# Swapping side chains on a nanobody against ribosomal protein eS24

The target is small ribosomal subunit protein eS24 from unclassified Theionarchaea, possibly just one domain of it.

Target sequence: MTTQDRNLFKPNLQTERMEIQIIEEKDNPLLERKEIQLRVIQDAGSPKISDLRKKIAAQLSLDENLFVVQRVYAEYGMNESRCVLKIYNTEERLKAVEAVHVLRKNGLVEVSDESS

Starting nanobody, numbered sequentially along its chain: QVQLVETGGGLVQAGGSLRLSCAASGRTSSILISAWFRQAPGTEREFVALINIVDKPIYADSVKGRFVISRDNDKNMAYLQMNSLKSEDTAIYYCGALYRARDSPAYGPEAYNYWGQGTQVTVSS

This is the structural model for those sequences.
């Protein structure tokens, strides 16, 4: 164990275990979004959507309020999955286009608006 | 596989402006993020600005409102317009290109796959 500050508990340098590869990207001008096919490689199991969102936002410098990610399938035996990343220009457009269940899985569900 | 060359550095008085350019050559079609970092003597390379995969600019707090990053994907050029320069902006400015996401955040230098040689910016008071 090295004596540097970051050494004491170094899970974050040599133990970062999620890699995101961009397979394909295309613009969707009718829905005003960019669509990106991702290959996600991780050491153990499929990542939670919430963890995947944090990594995507950090690694691609994206605003979490402007994208959703959806898992298409998991690649068996390789600890990898295929995901689609949909990036919008505005939060309003994202919420207008995406289904509520997609928004909920991405933690973008607004507080319930039962009154009014 | 990608080469980056910075130009436009030099000596300028405080309050003045400079425009840096970064020319990319090679397999540039896969560049996802273009960024500018800077390094003053005795310090680590620090984030200045980036343009992300949807062409949205992101700035360090220290330069926000004074610097403008842009890029021209047709010409494989990235630019940094630096206005209202201060002596604290004196540094070697590096352009970086990220073309494969790594397990590092984009505001950190370890995220970037290629770097230019740097261009000196000196701001005199």
């Amino acid at each position: 164990m090295t004596t540097q500050d970051r050494n004491l508990f170094k899970p974050n340098l040599q133990t970062e275990r999620m890699e995101i590869q961009i397979i394909e990207e295309k613009d969707n001008p009718l829905l005003e979004r960019k669509e990106i096919q991702l290959r996600v490689i991780q050491d153990a199991g499929s990542p939670k959507i919430s963890d995947l969102r944090k990594k995507i936002a950090a690694q691609l410098s994206l605003d979490e309020n402007l994208f959703v990610v959806q898992r298409v399938y998991a690649e068996y035996g390789m600890n990898e999955s295929r995901c689609v990343l949909k990036i919008y220009n505005t939060e309003e457009r994202l919420k207008a286009v995406e289904a509520v269940h997609v928004l909920r899985k991405n933690g973008l569900v607004e507080v319930s608006d039962e009154s009014s | 596989q990608v080469q980056l060359v910075e130009t436009g550095g030099g000596l300028v008085q405080a309050g003045g402006s400079l425009r840096l350019s970064c020319a990319a050559s090679g397999r540039t079609s896969s560049i996802l993020i273009s960024a500018w970092f800077r390094q003053a003597p005795g310090t680590e390379r620090e984030f200045v600005a980036l343009i992300n995969i949807v062409d949205k600019p992101i700035y360090a707090d220290s330069v926000k409102g004074r610097f403008v990053i842009s890029r021209d994907n047709d010409k494989n050029m990235a630019y940094l317009q630096m206005n209202s320069l201060k002596s604290e902006d004196t540094a070697i400015y590096y352009c970086g290109a990220l073309y494969r996401a790594r397990d590092s955040p984009a505001y950190g230098p370890e995220a970037y796959n290629y770097w230019g040689q740097g261009t000196q910016v000196t701001v005199s008071s």

All structures and binding effects here are computed, and only experiments could confirm them.

## CDR2 and the surrounding loops

Do Leu50Thr and Arg100Tyr together impair binding of the starting nanobody, our initial template? Yes, predicted binding is severely impaired. In the template, Leu50 of CDR2 rests against the target's Ser61, while Arg100 of CDR3 only grazes its Glu19. The mutant has no reliable placement, and neither swap can be blamed individually.

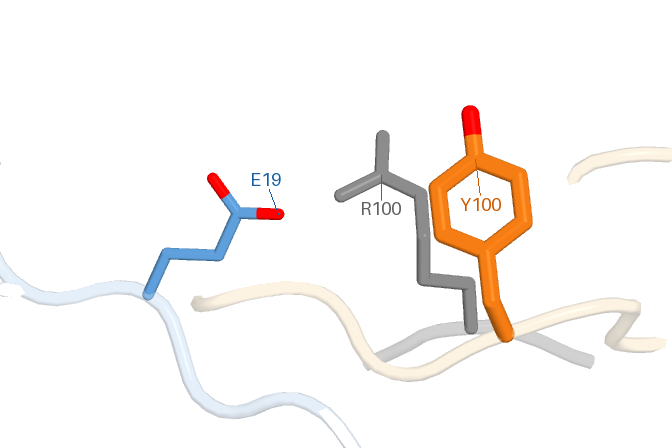
Arg100Tyr near target Glu19, with the mutant laid onto the earlier pose, the old side chain gray, the new one orange and target residues blue. Each close-up shows one of several predicted models, with close polar atoms joined by dashes; the text counts only contacts that most of the models share.

Does Ile53Gln reduce affinity for the target? Yes, it reduces predicted affinity sharply. Ile53 of CDR2 lies against Ile36 on a target strand, and with glutamine no convincing complex emerges. A polar amide is probably a poor partner for that hydrocarbon side chain.

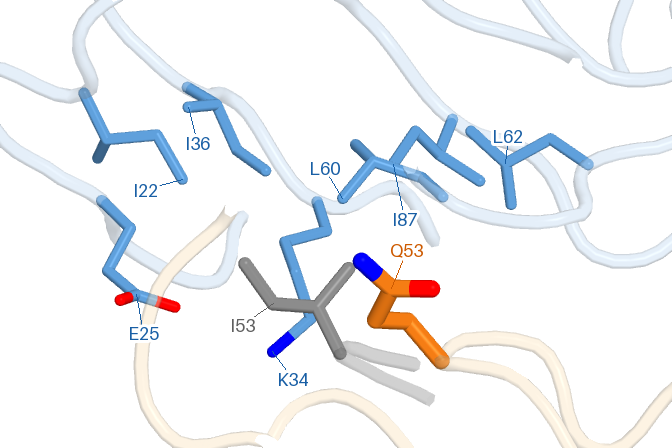
Ile53Gln among target residues including Glu25, Lys34 and Ile36.

How would you characterise the effect of Ser30Asp? It is unfavourable: modelled binding suffers. Neither serine nor aspartate at this CDR1 position holds a steady contact with the target, so the contacts leave the loss unexplained.

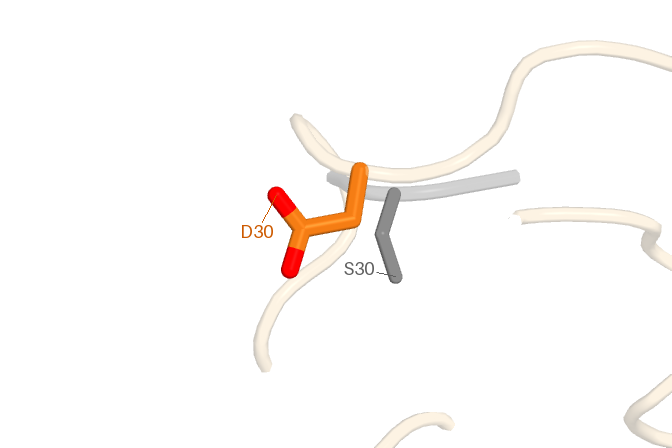
Ser30Asp, with no target residue close enough to draw.

## Between the target's strands and helix

Imagine a mutant that differs from the template only by Leu32Phe and Asp103Gly: how would its affinity compare? Its predicted affinity is higher, and it becomes the template. Leu32 of CDR1 contacted the target's Ile22, whereas phenylalanine reaches Ile20, Gln21, Ile22 and Leu38 on the strands and Leu60 on the helix. In CDR3, Asp103 had a salt bridge to the target's Lys55 and a hydrogen bond to Gln59; glycine gives up the bridge and bonds to Gln59 through its backbone.

The pose also shifts. The binder's Pro105 and Ala106 lose their hold on the target's Ala58, but Arg100 settles against Glu19, and Ala101 meets Gln59 and forms a backbone-to-backbone hydrogen bond with Ile20. The ring plausibly fills a hydrophobic patch while glycine lets the loop adjust, although their contributions cannot be separated.

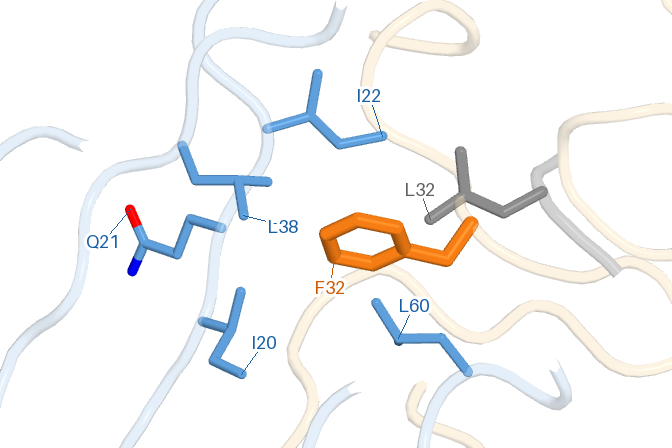
Leu32Phe with target Ile20, Gln21, Ile22, Leu38 and Leu60.

In which direction do Ala101Phe and Ala106Thr push binding? Steeply downward, by prediction, leaving no dependable pose. The binder's Ala101 sits close enough to bond with the backbone of target Ile20, while Ala106 only skims Ala58, Gln59 and Ser61. A ring at 101 may crowd that close approach, but threonine could also contribute.

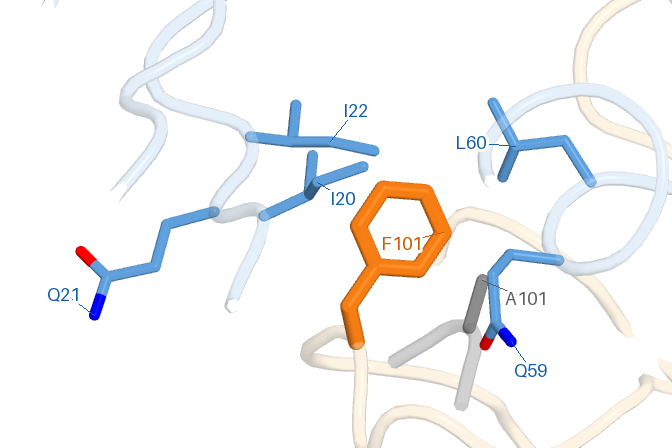
Ala101Phe beside target Ile20, Gln21, Ile22, Gln59 and Leu60.

Do Phe32Tyr and Val54Pro impair binding? Yes, computed binding is badly impaired, and the mutant's placement is uncertain. Tyrosine adds a hydroxyl to a ring with mostly nonpolar neighbours. Proline could bend CDR2 where Val54 leans on the target's Lys34 and Ile87. Either change might be responsible.

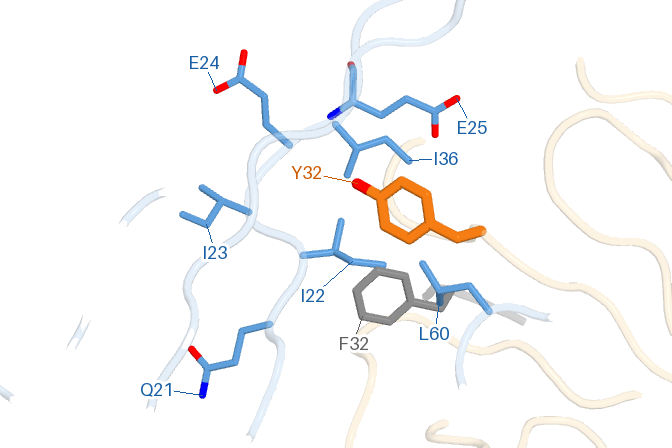
Phe32Tyr near target residues including Ile22, Glu25, Ile36 and Leu60.

Does Leu98Asn reduce affinity? Yes, expected affinity falls greatly, and no trustworthy pose remains. Leu98 of CDR3 only brushes the target's Gln59 and Leu60, too little to explain such a loss. Perhaps its hydrophobic bulk supports the binding loops.

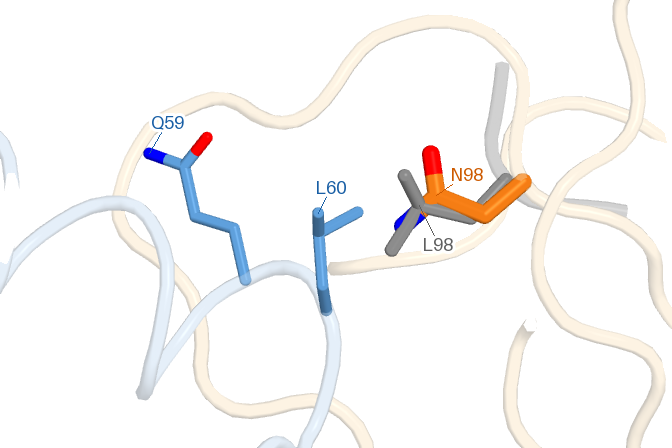
Leu98Asn near target Gln59 and Leu60.

What is the effect of Phe32Arg with Ser104Asp? It is unfavourable: predicted binding weakens. Of the ring's target partners, arginine keeps only Ile22. Ser104 of CDR3 hardly reached Gln59, while aspartate forms a salt bridge with the target's Lys10, and the binder's Ala106 regains its backbone bond to Ala58. However, Arg100 and Arg102 slip off the target's Glu19, and Ala101 loses its bond to Ile20. The new polar links apparently fail to repay the lost grip on the strands.

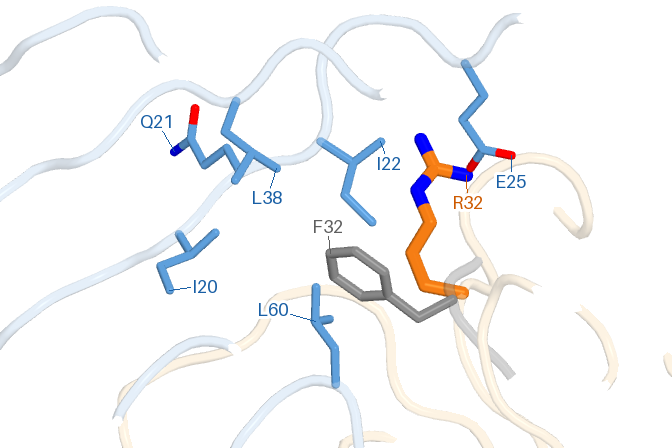
Phe32Arg among target residues including Ile20, Ile22, Leu38 and Leu60.

## CDR3 and its neighbours

Suppose the template receives only Arg100Val and Ala106Pro: how would its affinity compare? Modelled affinity is higher, and both swaps join the template. Valine keeps arginine's contacts with the target's Glu19 and Gln21, without its salt bridge to Glu19. Proline rests against Gln59, which alanine only skimmed, while the binder's Arg102 loses a backbone hydrogen bond to that residue. Valine favours extended backbone and proline limits flexibility, so either might steady the loop.

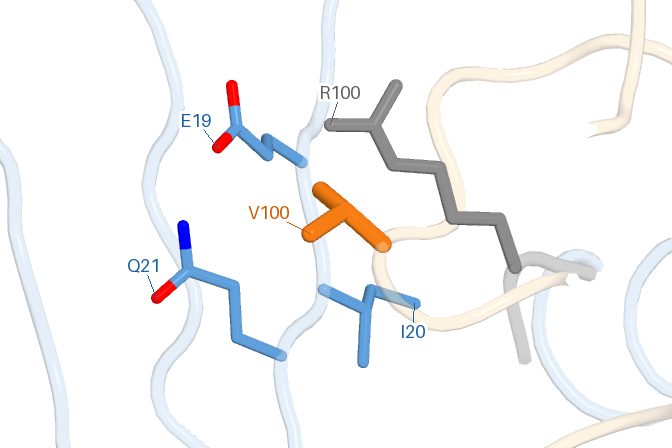
Arg100Val beside target Glu19, Ile20 and Gln21.

Which way does Ser104Phe push binding? Upward, according to the prediction, so the template now carries Phe104. Like serine, the new residue makes only glancing contact with the target's Gln59. The gain belongs to this swap alone, yet the contacts do not account for it.

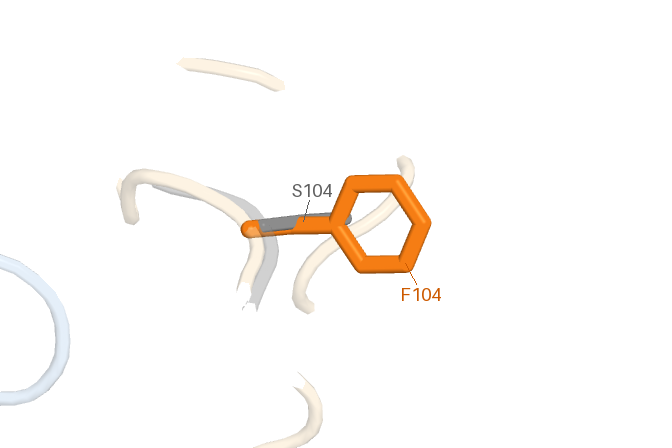
Ser104Phe, with no target residue near enough to show.

Do Val100Thr and Gly108Ser impair binding? No; predicted binding stays about the same, and the template is kept. Threonine is shaped much like valine and meets the same target residues, Glu19 and Gln21, suggesting that a hydroxyl is tolerated here. Position 108 has no steady target contact before or after.

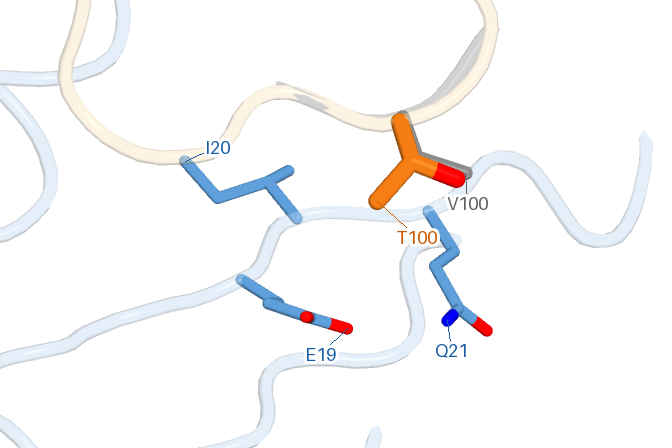
Val100Thr beside target Glu19, Ile20 and Gln21, with the old binder laid onto the new pose.

Do Phe32Gln and Gly103Ser reduce affinity? Yes, computed affinity drops sharply, with no credible arrangement of the complex. Glutamine replaces the ring that spans the target's strands and helix, and serine adds a side chain where glycine's backbone bonds to the target's Gln59. Lost hydrophobic contact and a cramped loop are both possible causes.

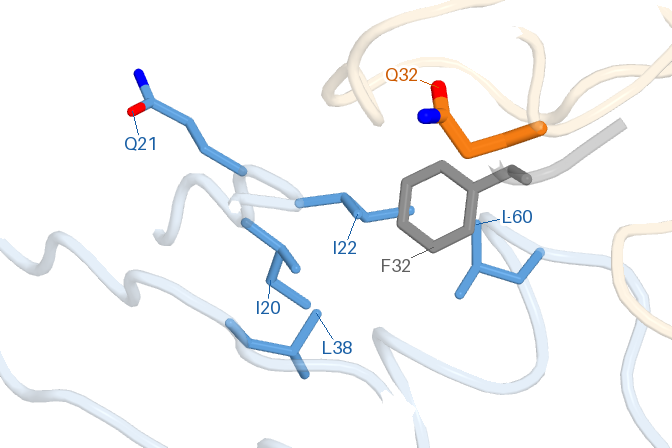
Phe32Gln with target Ile20, Gln21, Ile22, Leu38 and Leu60.

How would you describe the effect of Val100Phe with Gly103Thr? It is strongly unfavourable: modelled binding suffers and the pose becomes unreliable. Both swaps add bulk, one against the target's Glu19 and Gln21, the other beside its Gln59. Serine and threonine at 103 both accompany large losses, hinting that glycine matters, but each came with another swap.

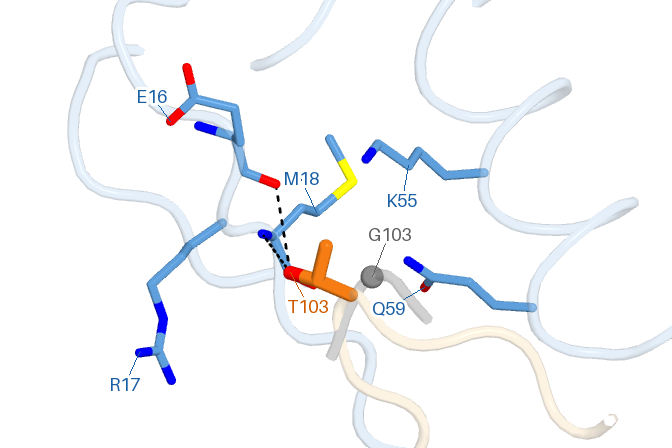
Gly103Thr near target residues including Met18, Lys55 and Gln59.

Picture the template with just Ile53Phe and Ala101Glu: where would its affinity stand? It is predicted to be far lower, with no well-defined complex. Ile53 now fits against the target's Glu25 and Ile36, where a ring may be the wrong shape. Glutamate brings length and charge to the spot where Ala101 bonds to target Ile20. Either could disrupt the fit.

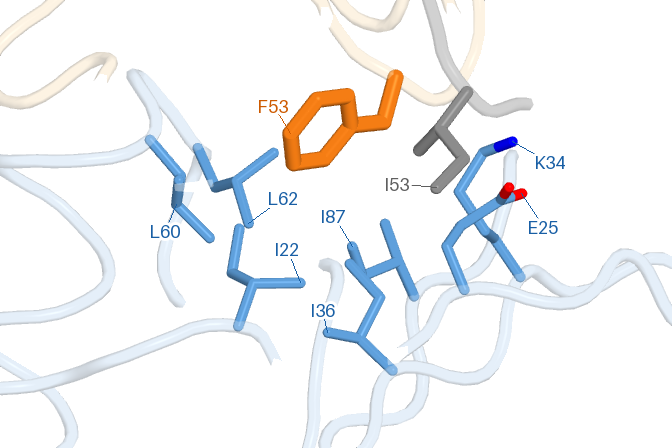
Ile53Phe among target residues including Glu25, Lys34 and Ile36.

In which direction do Leu98Pro and Phe104Leu move binding? Far downward in the computation, and the mutant cannot be placed with confidence. Leu98 only brushes the target's Gln59 and Leu60, and Phe104 just Gln59, so direct contacts explain little. Proline may distort the base of CDR3, and leucine may forfeit whatever the ring at 104 supplied.

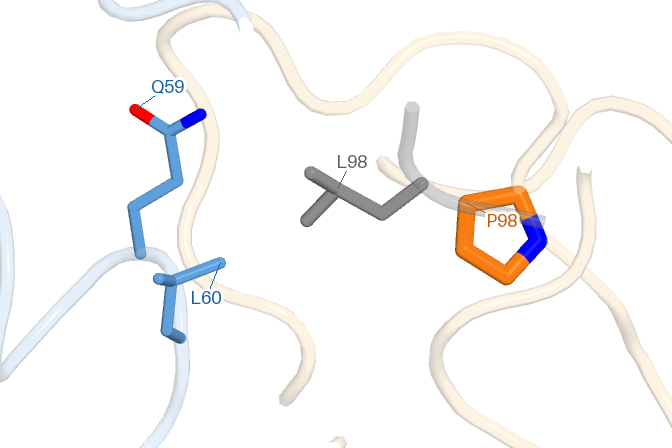
Leu98Pro near target Gln59 and Leu60.

## The whole interface

The best design carries Leu32Phe, Arg100Val, Asp103Gly, Ser104Phe and Ala106Pro. Its predicted binding is far better than the starting nanobody's, and its interface is modelled with confidence.

Its sequence: QVQLVETGGGLVQAGGSLRLSCAASGRTSSIFISAWFRQAPGTEREFVALINIVDKPIYADSVKGRFVISRDNDKNMAYLQMNSLKSEDTAIYYCGALYVARGFPPYGPEAYNYWGQGTQVTVSS

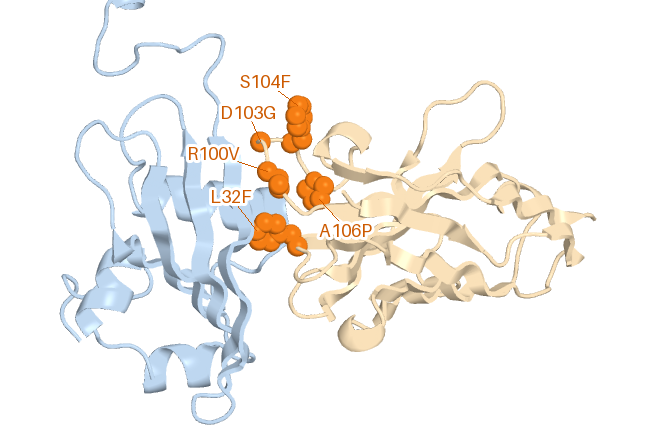
The whole final complex, with the target pale blue, the binder pale orange and side chains that differ from the start as orange spheres.

The predictions favour a hydrophobic centre, with the binder's Phe32 spanning target Ile20, Ile22, Leu38 and Leu60, and Ile33 also against Leu60. Alongside it, they favour branched aliphatic residues in CDR2: Ile53 against the target's Ile36 and Val54 against Lys34 and Ile87. Polar links complete the surface, from binder Ser30 to target Glu25, Asn52 to the backbone of Ser61, and Arg102 to Glu19.

In CDR3, the predictions favour compact residues along the target's strand and helix: valine or threonine at 100, Ala101 bonding to the backbone of Ile20, and Gly103 and Pro106 against Gln59. Leu98 and Phe104 are also preferred despite their slight target contact.

The clearest swaps to avoid are glutamine at 53, asparagine at 98 and aspartate at 30, each unfavourable on its own. Paired swaps also caution, less firmly, against polar or charged groups at 32, large side chains at 100 or 101, any side chain in place of Gly103, and proline at 54 or 98.